The target is the putative Se/S carrier protein-like domain-containing protein from Eubacteriales.

Target sequence: MKNYYILFANYTEGLLLHDLLKANGHKARISPTPRTIQGSVPCGMSLLVKEEDIEGVKACIEENKAVYHDIVETECLIKSDRNKFC

Starting nanobody, numbered sequentially along the chain: QVQLVESGGGLVQAGGSLRLSCAASGSISDIVATGWYRQAPGKERELVAAIIFGEYIYYADSVKGRFTISRDNAKNTVYLQMNSLKPEDTAVYYCNFILDDDEDEGELNEAYWGKGTPVTVSS

All structures and effects on binding described here are computational predictions, not measurements.

The first design carries I98M and is predicted to bind more weakly than the starting nanobody, our initial reference. Ile98, in the binder's CDR3, rests against the target's Ile30. With methionine, the complex cannot be modelled reliably, so there are no new contacts to interpret. The longer, more flexible chain may fit poorly here. Ile98 stays.

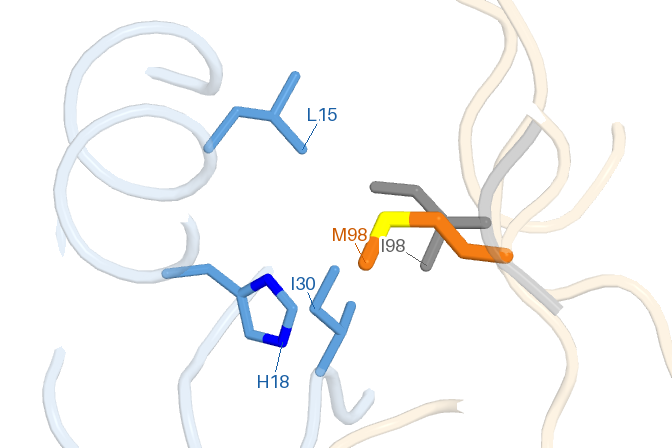
I98M near the target's Leu15, His18 and Ile30, with the old side chain in gray, the new one in orange and target residues in blue. These views use one predicted model apiece and draw its polar contacts as dashes; the text counts only contacts that most of the models share.

A111Q leaves predicted binding about the same. Ala111 in CDR3 only grazes the target's Lys22, whereas glutamine reaches Asp19 on the target helix and forms a hydrogen bond. Such a bond often just replaces one to water, which may explain why it adds nothing. The reference is unchanged.

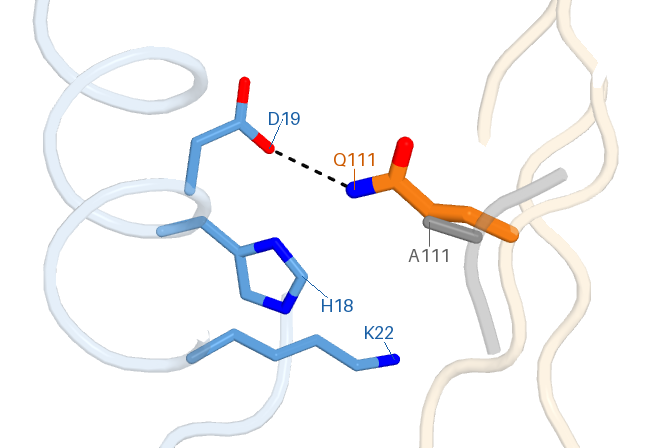
A111Q with the target's His18, Asp19 and Lys22.

Y56T also makes little difference to predicted binding. Tyr56 in CDR2 lies against the target's Tyr11, and the much smaller threonine keeps that contact. An aromatic ring seems unnecessary here, but the mutation is not adopted.

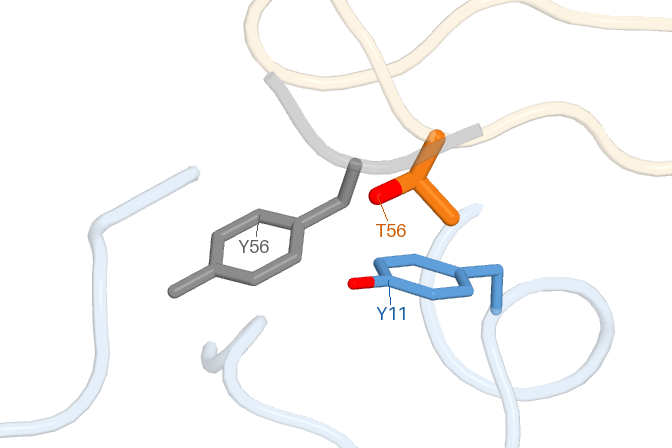
Y56T beside the target's Tyr11.

With Y58H, the nanobody is predicted to bind more tightly. At this CDR2 position, both tyrosine and histidine touch the target's Tyr11 and hydrogen-bond to its Thr12. The new contact is elsewhere, as the binder's framework residue Leu47 now meets Thr12. The smaller ring may let the nanobody settle closer to the helix. This design becomes the reference.

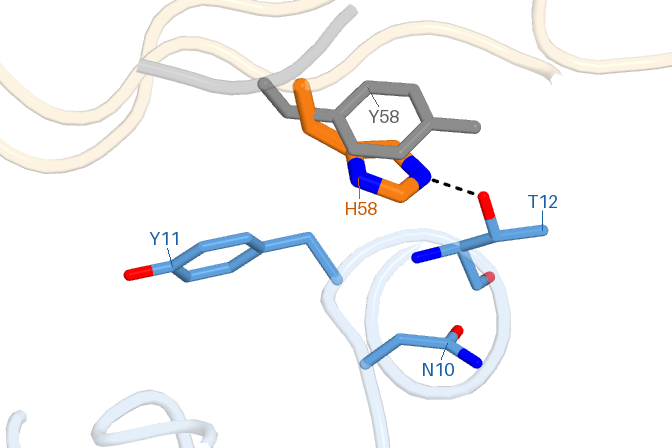
Y58H with the target's Asn10, Tyr11 and Thr12.

Adding F53Y gives a design predicted to bind more weakly. Phe53 in CDR2 covers a largely nonpolar patch formed by the target's Ile30, Ser31, Pro32 and Met45. Tyrosine gains a hydrogen bond to the backbone of Ser31 but loses touch with Met45. Accommodating the hydroxyl probably costs more than the bond returns, and Phe53 is retained.

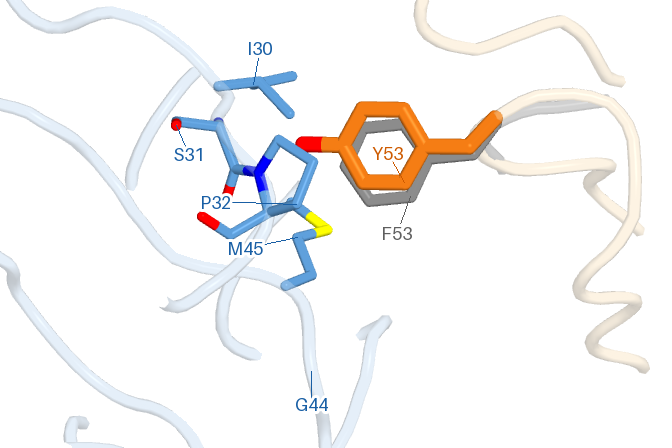
F53Y with the target's Ile30, Ser31, Pro32, Gly44 and Met45.

The Y56I design is predicted to bind more tightly. Like tyrosine and threonine before it, isoleucine contacts the target's Tyr11, so the contacts alone do not explain the gain. A compact, wholly nonpolar side chain may suit that ring better than either hydroxyl-bearing residue. The reference is now Y56I+Y58H.

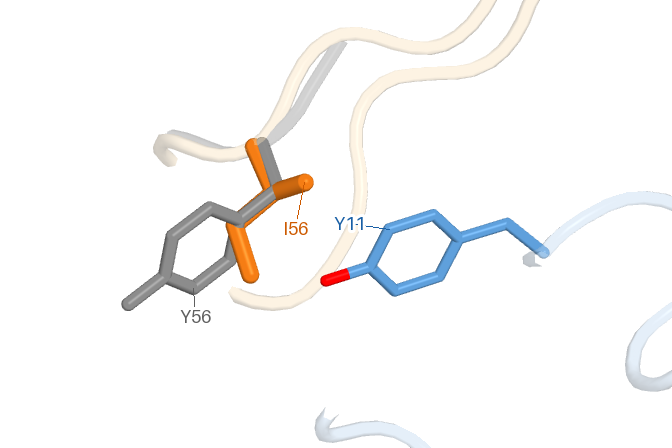
Y56I beside the target's Tyr11.

Predicted binding holds steady with E107F. Glu107 in CDR3 lies alongside the target's Lys50, and phenylalanine extends that contact to Arg29, Leu48 and Phe85. The ring covers more surface, but giving up a negative charge among basic residues may offset this. Glu107 stays.

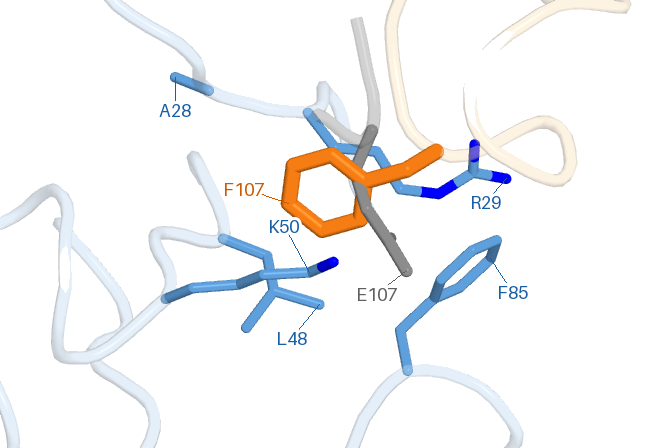
E107F with the target's Ala28, Arg29, Leu48, Lys50 and Phe85.

E107Y, too, is predicted to bind about as well as the reference. Where glutamate touches the target's Lys50, tyrosine also reaches Lys27, Arg29, Val49 and Phe85, and it hydrogen-bonds to Asp53 and the Lys50 backbone. The binder's Asp104 gains salt bridges to the target's Lys27 and Lys50 as well. More contacts need not mean a better design, and this one is set aside.

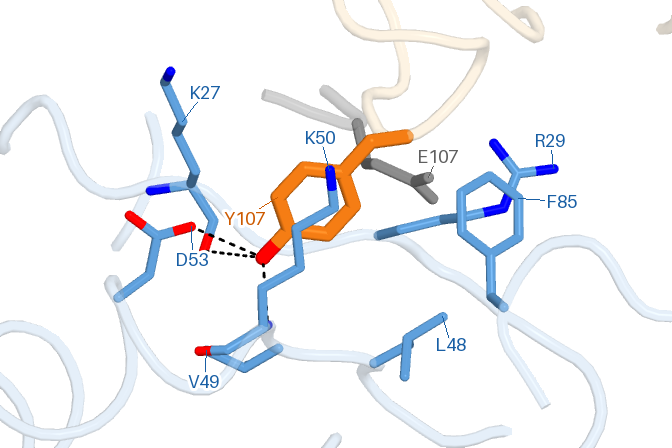
E107Y with the target's Lys27, Arg29, Leu48, Val49, Lys50, Asp53 and Phe85.

D100G has no clear effect on predicted binding. Asp100 in CDR3 forms a salt bridge with the target's Arg29, while glycine makes no lasting contact, and the binder's Asn109 also slips off that arginine. However, the neighbouring Asp101 takes over the salt bridge, suggesting that this acidic loop has a partner to spare. The reference keeps Asp100.

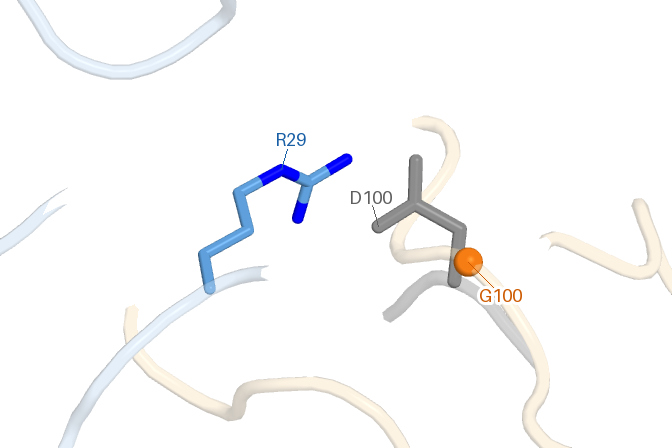
D100G beside the target's Arg29.

With L108D, the design is predicted to bind far more tightly. Leu108 in CDR3 simply leans against the target's Lys27. Aspartate keeps that contact and adds a salt bridge to Lys22 and a hydrogen bond to the backbone of Ala28. A short acidic side chain appears well matched to this spot between lysines, where leucine can answer neither the charge nor the polar backbone.

Elsewhere, the binder's Glu107 gains contact with the target's Leu48. The binder's His58 and Asn109 lie less closely against the target's Thr12 and Ile30, respectively, though both keep their hydrogen bonds. Y56I+Y58H+L108D becomes the reference.

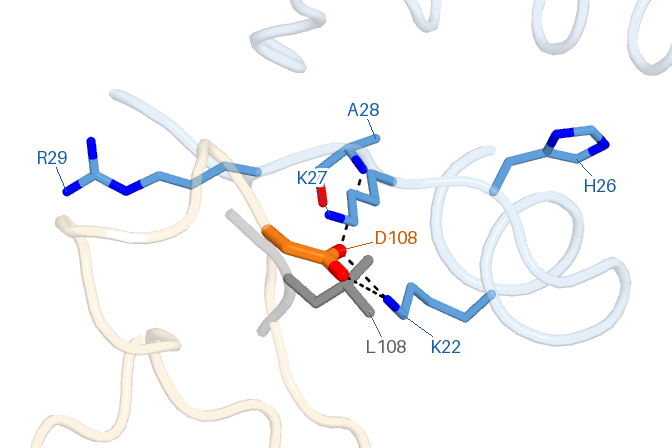
L108D with the target's Lys22, His26, Lys27, Ala28 and Arg29.

H58V is predicted to bind much as this new reference does. Valine keeps histidine's contact with the target's Tyr11 but cannot hydrogen-bond to Thr12. Meanwhile the target's Asp19 changes partners in the binder's framework, losing its salt bridge with Arg45 and gaining contact and a hydrogen bond with Tyr37. The Thr12 bond seems dispensable, at least with this rearrangement. His58 stays.

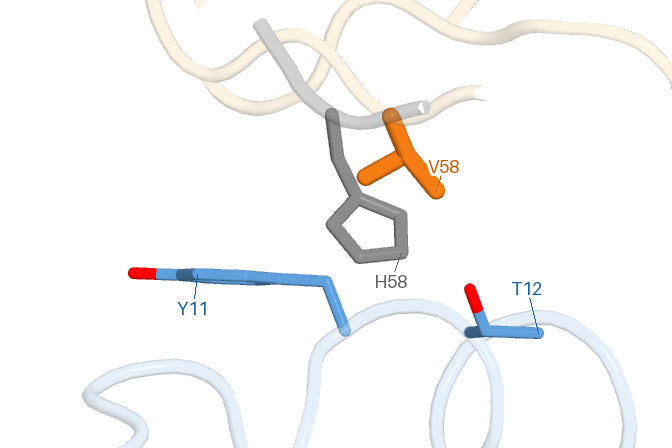
H58V with the target's Tyr11 and Thr12.

V32A brings no appreciable change in predicted binding. Val32 in CDR1 touches the target's Ile30, and alanine still reaches it, while the binder's Asp100 gains closer contact with the target's Arg29. Either small nonpolar side chain seems sufficient, and the reference keeps valine.

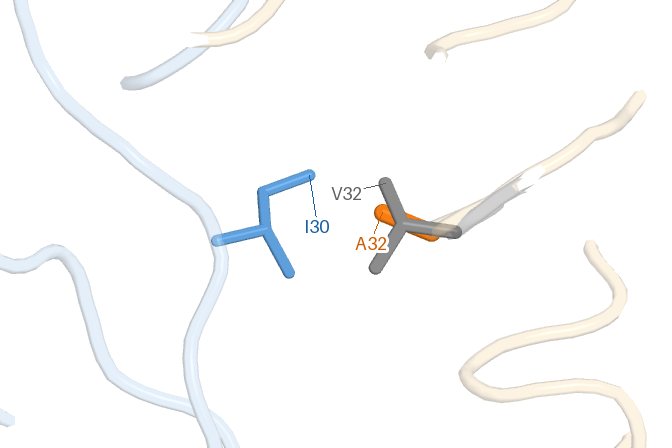
V32A beside the target's Ile30.

The H58F design is predicted to bind more weakly. Phenylalanine stays against the target's Tyr11 and loses histidine's hydrogen bond to Thr12. That loss is unlikely to be the whole explanation, since valine lacks the bond without penalty, and tyrosine has it yet fares worse than histidine. Size fits the series better, as both six-membered rings may be too bulky here. His58 is retained.

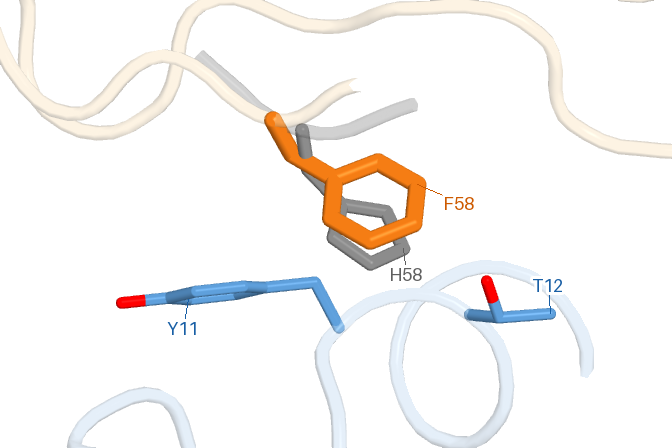
H58F with the target's Tyr11 and Thr12.

With I98V, predicted binding is essentially unchanged. In the current reference, Ile98 touches the target's His18 and Ile30, and the shorter valine reaches only His18. Taken with the methionine result, this suggests that the position accepts a compact, branched side chain more readily than a long one. Ile98 stays.

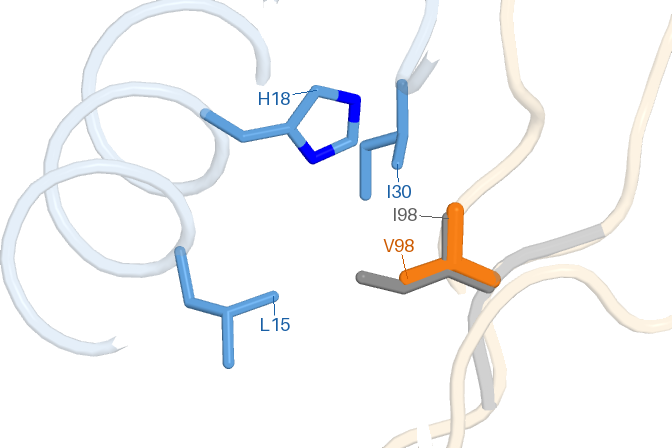
I98V with the target's Leu15, His18 and Ile30.

N109A is predicted to bind far more weakly. Asn109 in CDR3 lies against the target's His18 and Arg29 and hydrogen-bonds to His18 and the Ile30 backbone, while its own backbone bonds to Lys22. Alanine holds none of these contacts, and the binder's Glu107 also loses its salt bridge with the target's Arg29 and its contacts with Leu48 and Lys50. The asparagine amide, which can both donate and accept hydrogen bonds, probably anchors this stretch of loop between the target's helix and strand. Asn109 is kept.

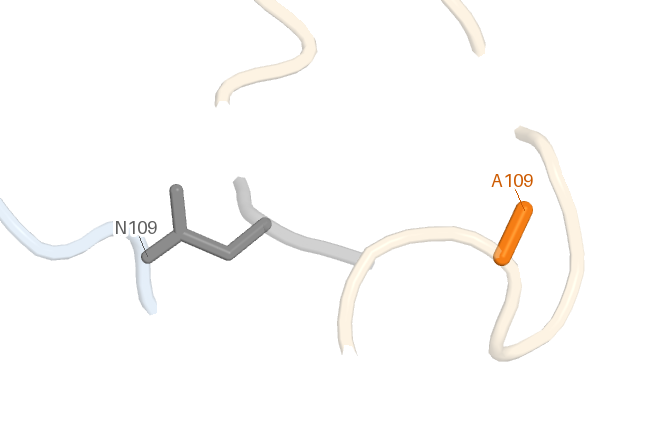
N109A, with the old binder laid onto the new pose and no target residue close enough to be drawn.

With F53E, the nanobody is predicted to bind more weakly. Glutamate makes no sustained contact with the target, giving up phenylalanine's hold on Ile30, Ser31, Pro32 and Met45. The binder's Glu107 also parts from the target's Leu48. As with tyrosine, the likely problem is a polar group on a mostly nonpolar patch. Phe53 stays.

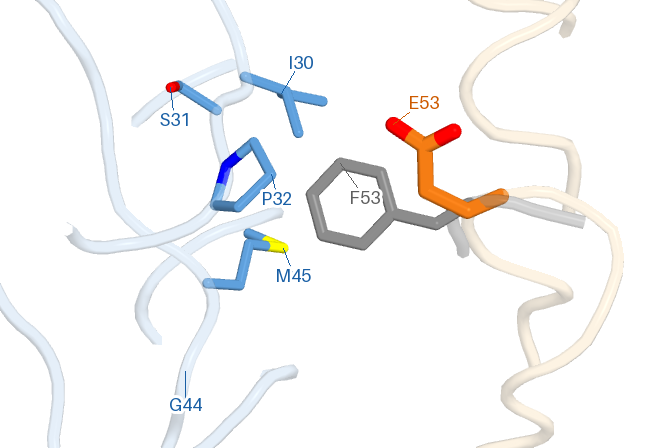
F53E with the target's Ile30, Ser31, Pro32, Gly44 and Met45.

I52L leaves predicted binding about where it is. Ile52 in CDR2 nestles against the target's Tyr11, Leu15 and Met45, and leucine meets the same residues. This hydrophobic site appears indifferent to where the side chain branches, and the reference stands.

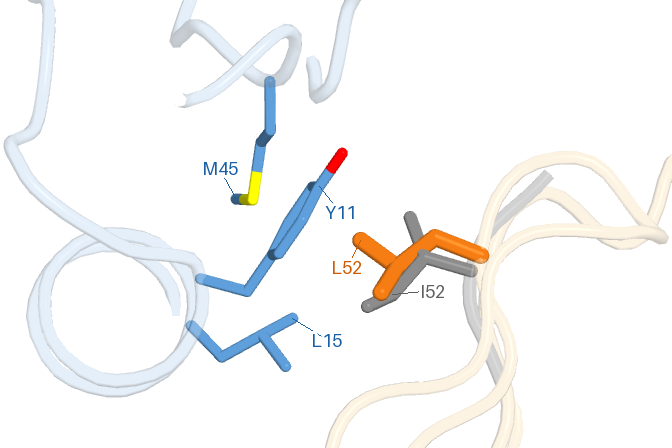
I52L with the target's Tyr11, Leu15 and Met45.

The best design overall is Y56I+Y58H+L108D. It has a confidently modelled interface and is predicted to bind far more tightly than the starting nanobody.

Final sequence: QVQLVESGGGLVQAGGSLRLSCAASGSISDIVATGWYRQAPGKERELVAAIIFGEIIHYADSVKGRFTISRDNAKNTVYLQMNSLKPEDTAVYYCNFILDDDEDEGEDNEAYWGKGTPVTVSS

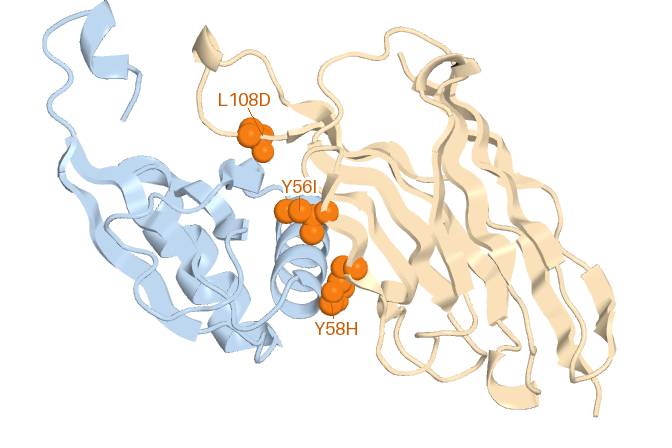
The whole final complex, with the target in pale blue, the binder in pale orange and the side chains that differ from the start as orange spheres.

For this target, the predictions favor a binder with a polar anchor in CDR3 and a close hydrophobic fit in CDR2. The largest effects come from binder positions 108 and 109. Position 108 favors aspartate, facing the target's Lys22, Lys27 and Ala28 backbone, and position 109 favors asparagine, linking the target's His18 to its Ile30 backbone.

In CDR2, the predictions favor phenylalanine at 53 over the target's Ile30, Pro32 and Met45. Around the target's Tyr11, they favor isoleucine or leucine at 52, isoleucine at 56, and a modestly sized residue such as histidine or valine at 58. Compact nonpolar side chains suit binder positions 32 and 98, near the target's Ile30. The framework's Arg45, Leu47 and Trp113 also meet the target helix, though their importance is untested.

The predictions argue against removing the amide at binder position 109, putting a hydroxyl or negative charge at 53, using a bulky ring at 58, or using methionine at 98. Extra contacts from aromatic residues at 107 or glutamine at 111 bring no predicted gain.